The starting design is a nanobody of 117 residues directed at a BrnT family toxin from Desulfovibrionaceae.

Target sequence: MRFAWDEDKNTSNFYKHGLWLEDAWAVFQGPMTIRVDDRRDYGETRYVALGCLENTIVFLAYALRDGAVRVISMRRANKAERKIYEAEAQV

Starting nanobody: QVQLQESGGGLVQAGGSLRLSCKASGILVSTNMMTWYRQAPGKERELVALIFPGGGTLTVDSVKGRFTISRDNVQNTVYLEMNNLKPEDTAVYYCNAFNFKANRDYWGQGTQVTVSS

Predicted complex (target, then binder):
Amino acid sequence: MRFAWDEDKNTSNFYKHGLWLEDAWAVFQGPMTIRVDDRRDYGETRYVALGCLENTIVFLAYALRDGAVRVISMRRANKAERKIYEAEAQV
Amino acid sequence: QVQLQESGGGLVQAGGSLRLSCKASGILVSTNMMTWYRQAPGKERELVALIFPGGGTLTVDSVKGRFTISRDNVQNTVYLEMNNLKPEDTAVYYCNAFNFKANRDYWGQGTQVTVSS
Repeated sequence: MRFAWDEDKNTSNFYKHGLWLEDAWAVFQGPMTIRVDDRRDYGETRYVALGCLENTIVFLAYALRDGAVRVISMRRANKAERKIYEAEAQV
Repeated sequence: QVQLQESGGGLVQAGGSLRLSCKASGILVSTNMMTWYRQAPGKERELVALIFPGGGTLTVDSVKGRFTISRDNVQNTVYLEMNNLKPEDTAVYYCNAFNFKANRDYWGQGTQVTVSS
């Protein structure tokens, strides 16, 4: 299993959200809520999760494929998502 | 030396249950992403369930509601509880450990699960 991201996506994620995808490894170290992302047919199974990066609750999209955790995007959670995280991801 | 040792496989009737264990040494199950894979004859190895270091879990749709991944950090062991087993669950089940910081993984030898109708 590898941990990876697309460098163009990493750059665009930072411009759009102020977060680097390369920092997502830290989110997997703490409590998370995880769901399959079936909103579209992506040609692969994708997941969405709420987790914590430092003191910030984040929304994380990723895929699991052929031995890799591939990070797709990461942004700060909105108010509704923070409430979900606080209710479901007990410490 | 890192070792992962699977156990708990065997022959079971359809509708039955098994619990697989993966005992780790040389690494901690609490600091690695622990994953169960399976491989049926003539098929590619597929992910079944995983548990992240932070405790979040994921199971694939084909076994959701029937299989549960868990771990015991004191025993340094990961489990796969398999209920309502079906013939299509027949496979060799493998334990995998992945460390995000080291970007490295380790594999067990596998344990055979055979579900008869």

Residues are numbered sequentially along each chain, not by an antibody scheme. The nanobody's CDR2 lies against target Phe28, Gln29, Ile34, Tyr47, Tyr62 and Leu64. Its CDR3 covers the target's first three residues and reaches Trp25, Phe28 and Val69, while Met33 in CDR1 touches target Met1 and Val69.

Every structure and every effect on binding described here comes from a computer prediction, not an experiment. Each mutant is made from, and compared with, the best design so far, called the template.

## Position 105

Q: Binder Asp105, in CDR3, hydrogen-bonds to the backbone of target Met1. What does Asp105Glu do?

A: The mutant is predicted to bind more tightly and becomes the template. Glu105 keeps the bond, and binder Leu47 now touches Met1, although binder Phe100 leaves target Val69 and binder Asn103 loses its bond to the target Phe3 backbone. The longer acid may reach the target's N-terminus more comfortably, but these mixed shifts do not settle the cause.

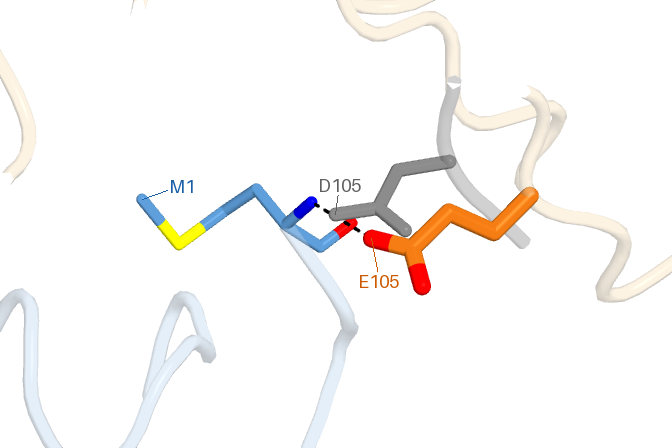
Asp105Glu beside target Met1, with the old side chain in gray, the new one in orange and target residues in blue. These views use one predicted model apiece and draw its polar contacts as dashes; the discussion ignores those that don't recur across predictions.

## Position 52

Q: Binder Phe52, in CDR2, rests against target Phe28, Met32, Ile34 and Tyr62. How does Phe52Val fare?

A: It brings a large predicted loss, and the nanobody can no longer be placed reliably. Valine is probably too short to span this hydrophobic patch.

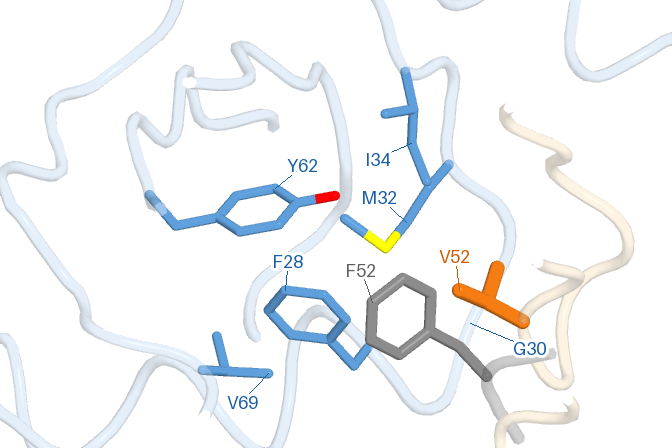
Phe52Val with target Phe28, Met32, Ile34 and Tyr62.

## Position 52 again

Q: What happens when Phe52Met puts a flexible sulfur-bearing chain on the same patch?

A: This mutant is far inferior by the score, with an uncertain placement. Methionine is longer than valine and still hydrophobic, so the patch seems to need the broad, rigid face of a ring.

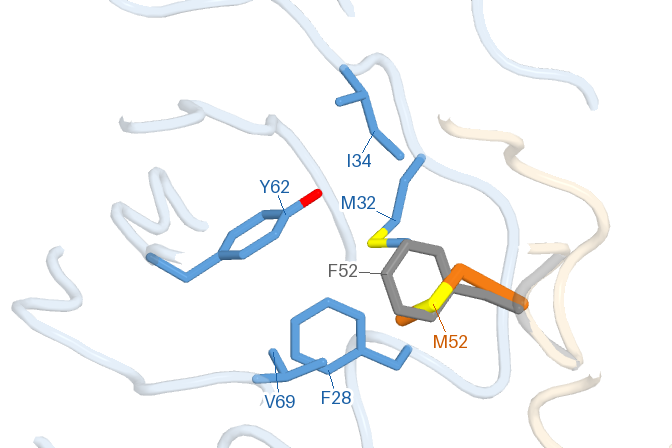
Phe52Met laid onto the template's pose, with target Phe28, Met32, Ile34 and Tyr62.

## Position 53

Q: Binder Pro53, in CDR2, touches target Gln29. What is the effect of Pro53Ala?

A: The change is predicted to be strongly deleterious, and no dependable binding arrangement emerges. Proline restricts the backbone, so it may hold the loop in a shape that presents its neighbors, Phe52 and Gly54, to the target.

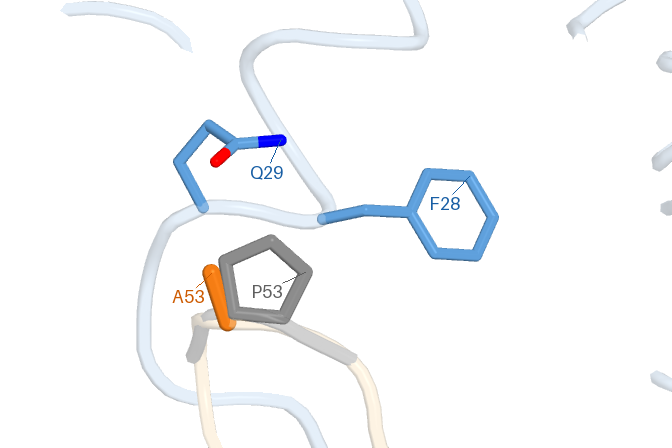
Pro53Ala with target Phe28 and Gln29.

## Positions 31 and 98

Q: Binder Thr31, in CDR1, grazes target Gln29, while Phe98, in CDR3, lies on target Met1, Arg2 and Phe3. What follows from Thr31Asn with Phe98Arg?

A: The mutant is predicted to bind far more weakly, and its position is unresolved. Replacing a ring with a positive charge near target Arg2 is a plausible cause, though the two changes cannot be separated.

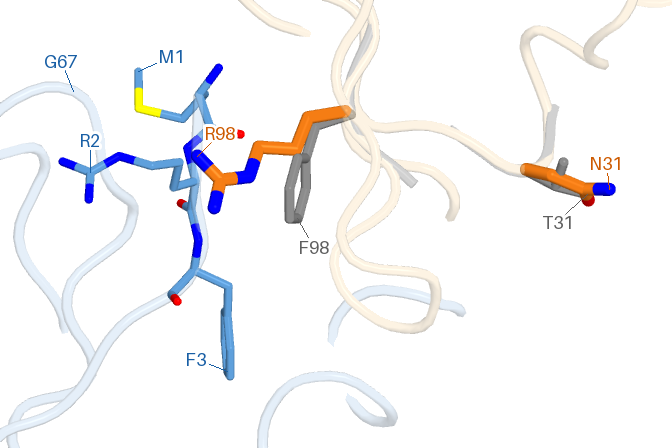
Phe98Arg and Thr31Asn laid onto the template's pose, with target Met1, Arg2 and Phe3.

## Positions 50 and 54

Q: In CDR2, binder Leu50 touches target Leu64, and Gly54 makes a backbone-to-backbone hydrogen bond with target Phe28. How do Leu50Phe and Gly54Glu fare together?

A: The pair gives a large predicted loss and no trustworthy complex. A ring may crowd the space at 50, or a side chain at 54 may obstruct the close backbone approach that glycine allows.

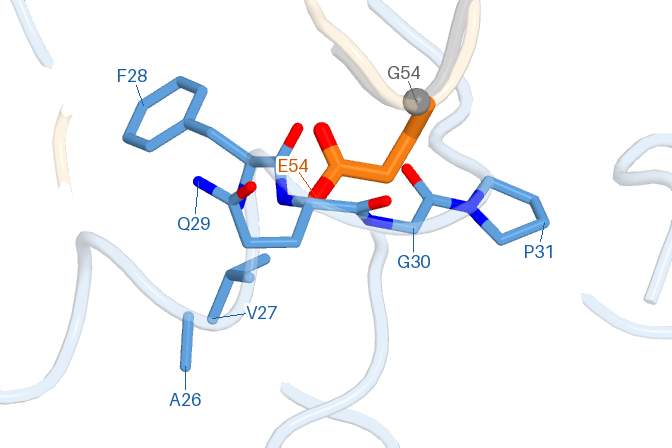
Gly54Glu laid onto the template's pose, with target residues Ala26 to Pro31.

## Positions 52 and 53

Q: Binder Phe52 covers the patch around target Phe28 and Ile34, and Pro53 meets target Gln29. What if Phe52Leu and Pro53Phe move the ring one position along?

A: The result is far inferior by the score, and the docking is unclear. Both original residues were costly to replace singly, so either change could be responsible.

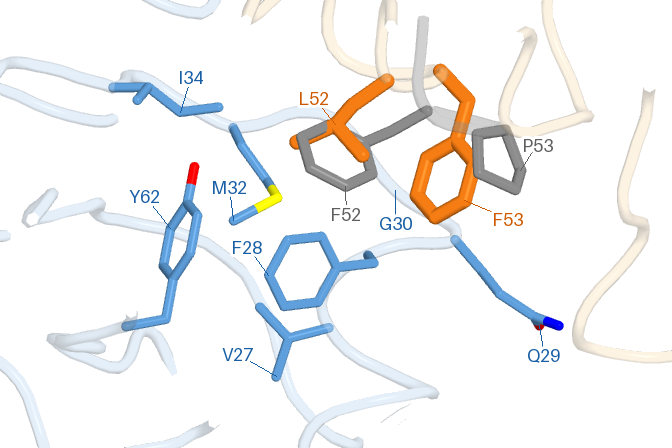
Phe52Leu and Pro53Phe with target Phe28, Gln29, Met32, Ile34 and Tyr62.

## Positions 56 and 103

Q: Binder Gly56, in CDR2, only brushes target Ile34, and Asn103, in CDR3, now has no steady partner. What do Gly56Asn and Asn103Arg do?

A: They are predicted to be beneficial, and both enter the template. Asn56 hydrogen-bonds to the backbone of target Met32 and lies against Met32 and Ile34, whereas Arg103 just skims target Trp5. The contacts point toward the new amide at 56, but neither change is tested alone.

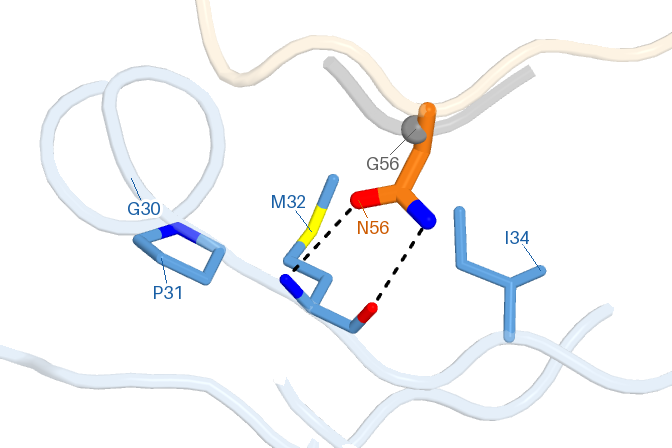
Gly56Asn with target Gly30, Pro31, Met32 and Ile34.

## Positions 54 and 103

Q: Binder Gly54 bonds to the target Phe28 backbone, and Arg103 lightly touches target Trp5. What comes of Gly54Glu with Arg103Glu?

A: Binding is predicted to be much weaker, with no settled orientation. Both mutants containing Gly54Glu lose heavily, which suggests that glutamate does not fit there. Each has a second change, however, and the charge reversal at 103 may contribute here.

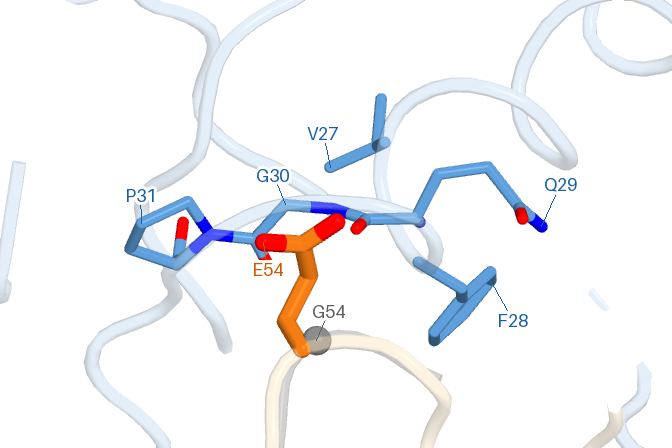
Gly54Glu laid onto the template's pose, with target residues Val27 to Pro31.

## Position 96

Q: In the template, binder Asn96 at the base of CDR3 hydrogen-bonds to the backbone of target Met1. How does Asn96Trp compare?

A: It is far inferior by the score, and the model cannot seat the nanobody with confidence. The bulky indole probably gives up the amide's bond and crowds the target's N-terminus.

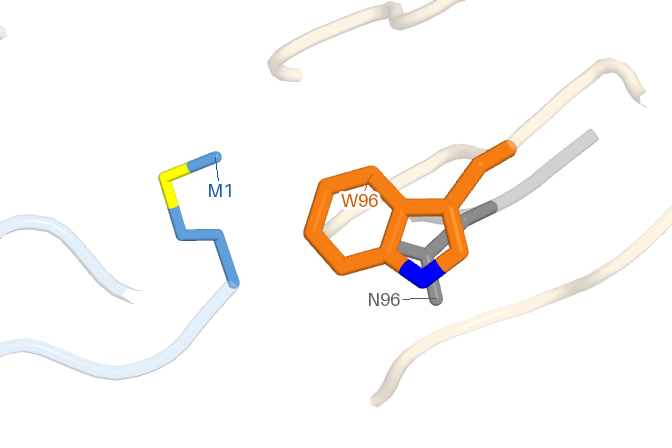
Asn96Trp with target Met1.

## Position 58

Q: Binder Leu58, in CDR2, leans on target Tyr47. What is the effect of Leu58Asn?

A: It brings a large predicted gain and is carried into the template. Asn58 contacts target Tyr47, Tyr62 and Leu64, and hydrogen-bonds to Tyr62. A tyrosine offers a hydroxyl as well as a ring, so an amide may suit this spot better than a purely nonpolar chain.

Contacts also shift elsewhere and may share in the gain. Binder Met33, Tyr37 and Leu47 let go of target Met1. Met33 now touches target Arg2, and Tyr37 hydrogen-bonds to Arg2 and the target Gly67 backbone.

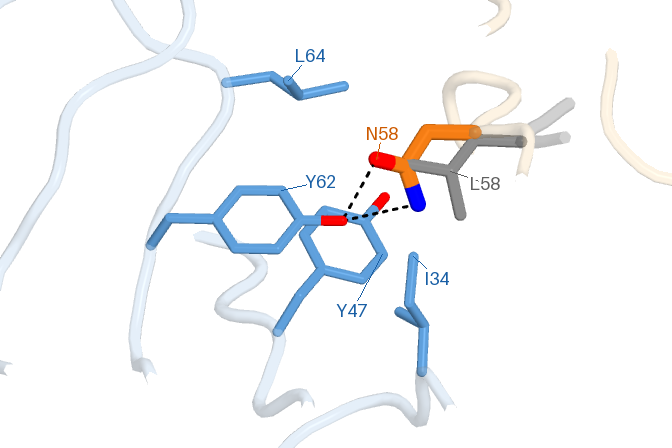
Leu58Asn with target Ile34, Tyr47, Tyr62 and Leu64.

## Position 53 revisited

Q: Binder Pro53 still sits against target Gln29. What does the larger side chain of Pro53Trp do?

A: The mutant is predicted to bind far more weakly and has no well-defined placement. Since small alanine also loses, the missing proline is a likelier common cause than bulk.

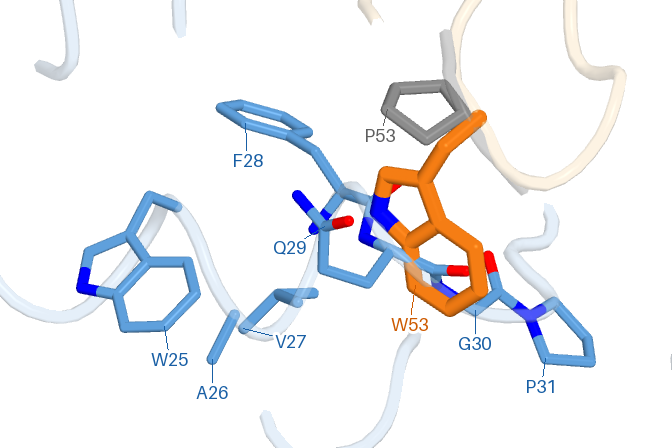
Pro53Trp laid onto the template's pose, with target residues Trp25 to Pro31.

## Isoleucine at 53

Q: How does Pro53Ile, which offers target Gln29 a branched aliphatic chain in place of the binder's proline, fare?

A: It is predicted to be strongly deleterious. Ile53 still touches Gln29, but binder Gly54 loses its backbone bond to target Phe28, and binder Phe98 leaves target Met1. This supports the idea that proline matters more for loop shape than for its own contact.

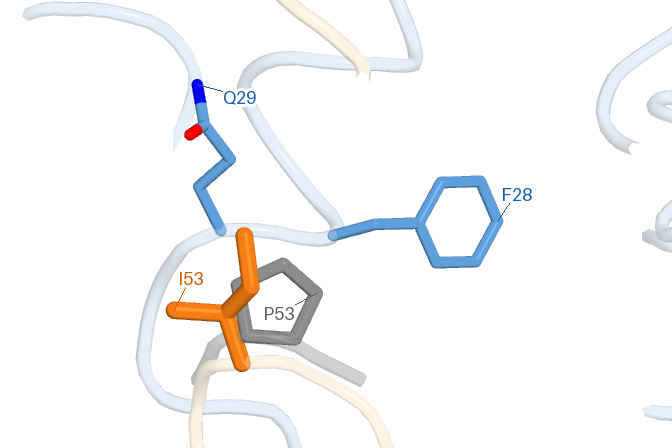
Pro53Ile with target Phe28 and Gln29.

## Position 50

Q: Binder Leu50 rests against target Leu64. What does Leu50Met do by itself?

A: The outcome is a large predicted loss, even though Met50 reaches target Met1 and Val69 as well as Leu64. Meanwhile, binder Phe52 loses target Met32, Phe98 loses target Phe3, and Lys101 loses target Trp25. Leucine's shape may let the surrounding interface close properly, and extra local contacts do not appear to compensate.

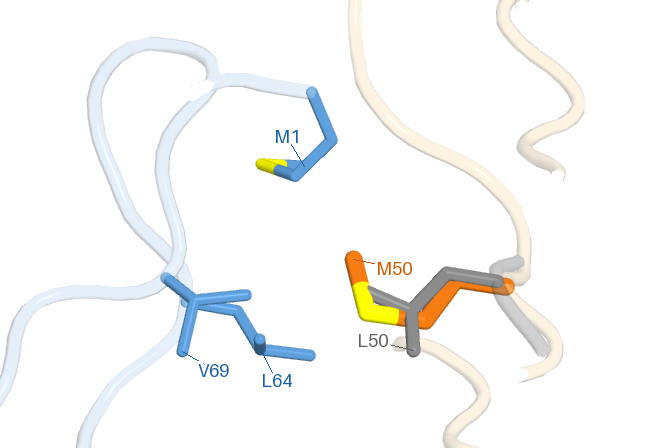
Leu50Met with target Met1, Leu64 and Val69.

## Position 98

Q: Binder Phe98 spans target Met1, Arg2 and Phe3. How does Phe98Ile compare?

A: It is far inferior by the score. Ile98 keeps Met1 and Arg2 but misses Phe3. Binder Met33, Leu50 and Phe100 also lose target Arg2, Leu64 and Phe28, respectively. The ring apparently supplies reach and aromatic packing that isoleucine cannot, consistent with the earlier loss involving arginine here.

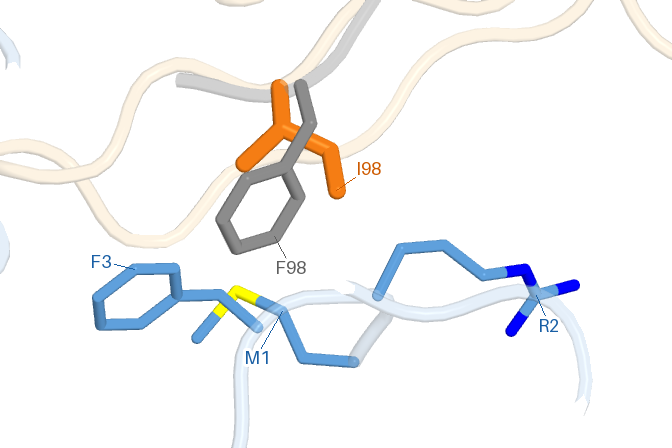
Phe98Ile with target Met1, Arg2 and Phe3.

## Positions 53 and 56

Q: Binder Pro53 touches target Gln29, while Asn56 bonds to the target Met32 backbone and contacts Met32 and Ile34. What follows from Pro53Thr with Asn56Glu?

A: The mutant is predicted to bind much more weakly. Glu56 keeps the contacts of Asn56, Thr53 hydrogen-bonds to the backbones of target Phe28 and Gln29, and binder Phe100 gains Gln29. Yet binder Gly54 loses its bond to Phe28, and binder Met33 leaves target Arg2. Proline's removal is again a likely cause, though the new charge at 56 cannot be excluded.

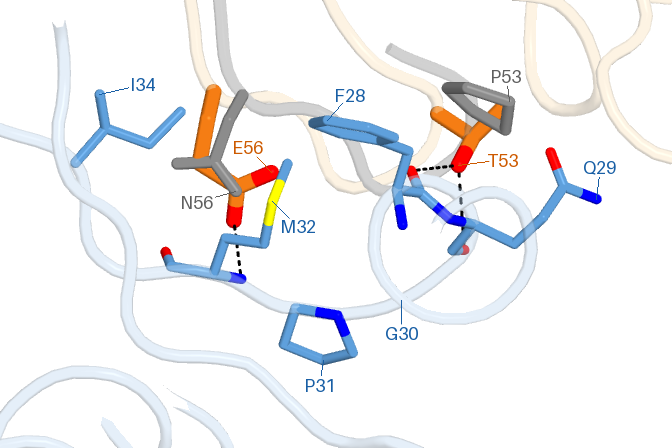
Asn56Glu and Pro53Thr with target Phe28, Gln29, Met32 and Ile34.

## The overall best design

The best design carries Gly56Asn, Leu58Asn, Asn103Arg and Asp105Glu. It is predicted to bind far more tightly than the start, and its interface is modelled with confidence.

Final nanobody: QVQLQESGGGLVQAGGSLRLSCKASGILVSTNMMTWYRQAPGKERELVALIFPGGNTNTVDSVKGRFTISRDNVQNTVYLEMNNLKPEDTAVYYCNAFNFKARREYWGQGTQVTVSS

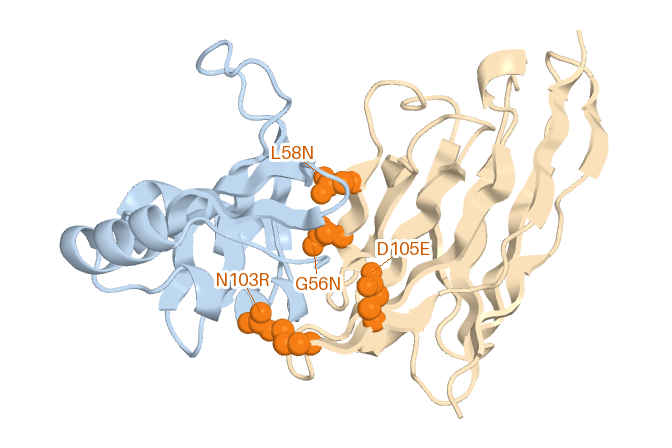
The whole final complex, with the target in pale blue, the binder in pale orange and the side chains that differ from the start as orange spheres.

## What this target wants

The predictions favor an aromatic core on the binder: Phe52 on the patch formed by target Phe28, Met32, Ile34, Tyr62 and Val69, and Phe98 across the target's first three residues. Binder Phe100 and Lys101 cover target Trp25, although neither was varied. Around this core, the predictions favor Leu50 against target Leu64, and Pro53 followed by Gly54 to maintain the backbone bond with target Phe28.

Polar side chains are favored where they have a partner. The clearest case is binder Asn58 with target Tyr62. Binder Asn56 bonds to the target Met32 backbone, though its benefit is not separated from that of Arg103. Binder Glu105 forms a salt bridge with target Arg2 in the final model, and framework Tyr37 and Asp61 add hydrogen bonds to target Arg2 and Thr45, respectively.

The predictions argue against replacing the rings at 52 and 98, removing Pro53, or introducing methionine at 50 or tryptophan at 96. Glutamate at 54 is also suspect, though tested only in pairs. New contacts tend to help little when they come at the expense of existing core packing or the backbone bond to target Phe28.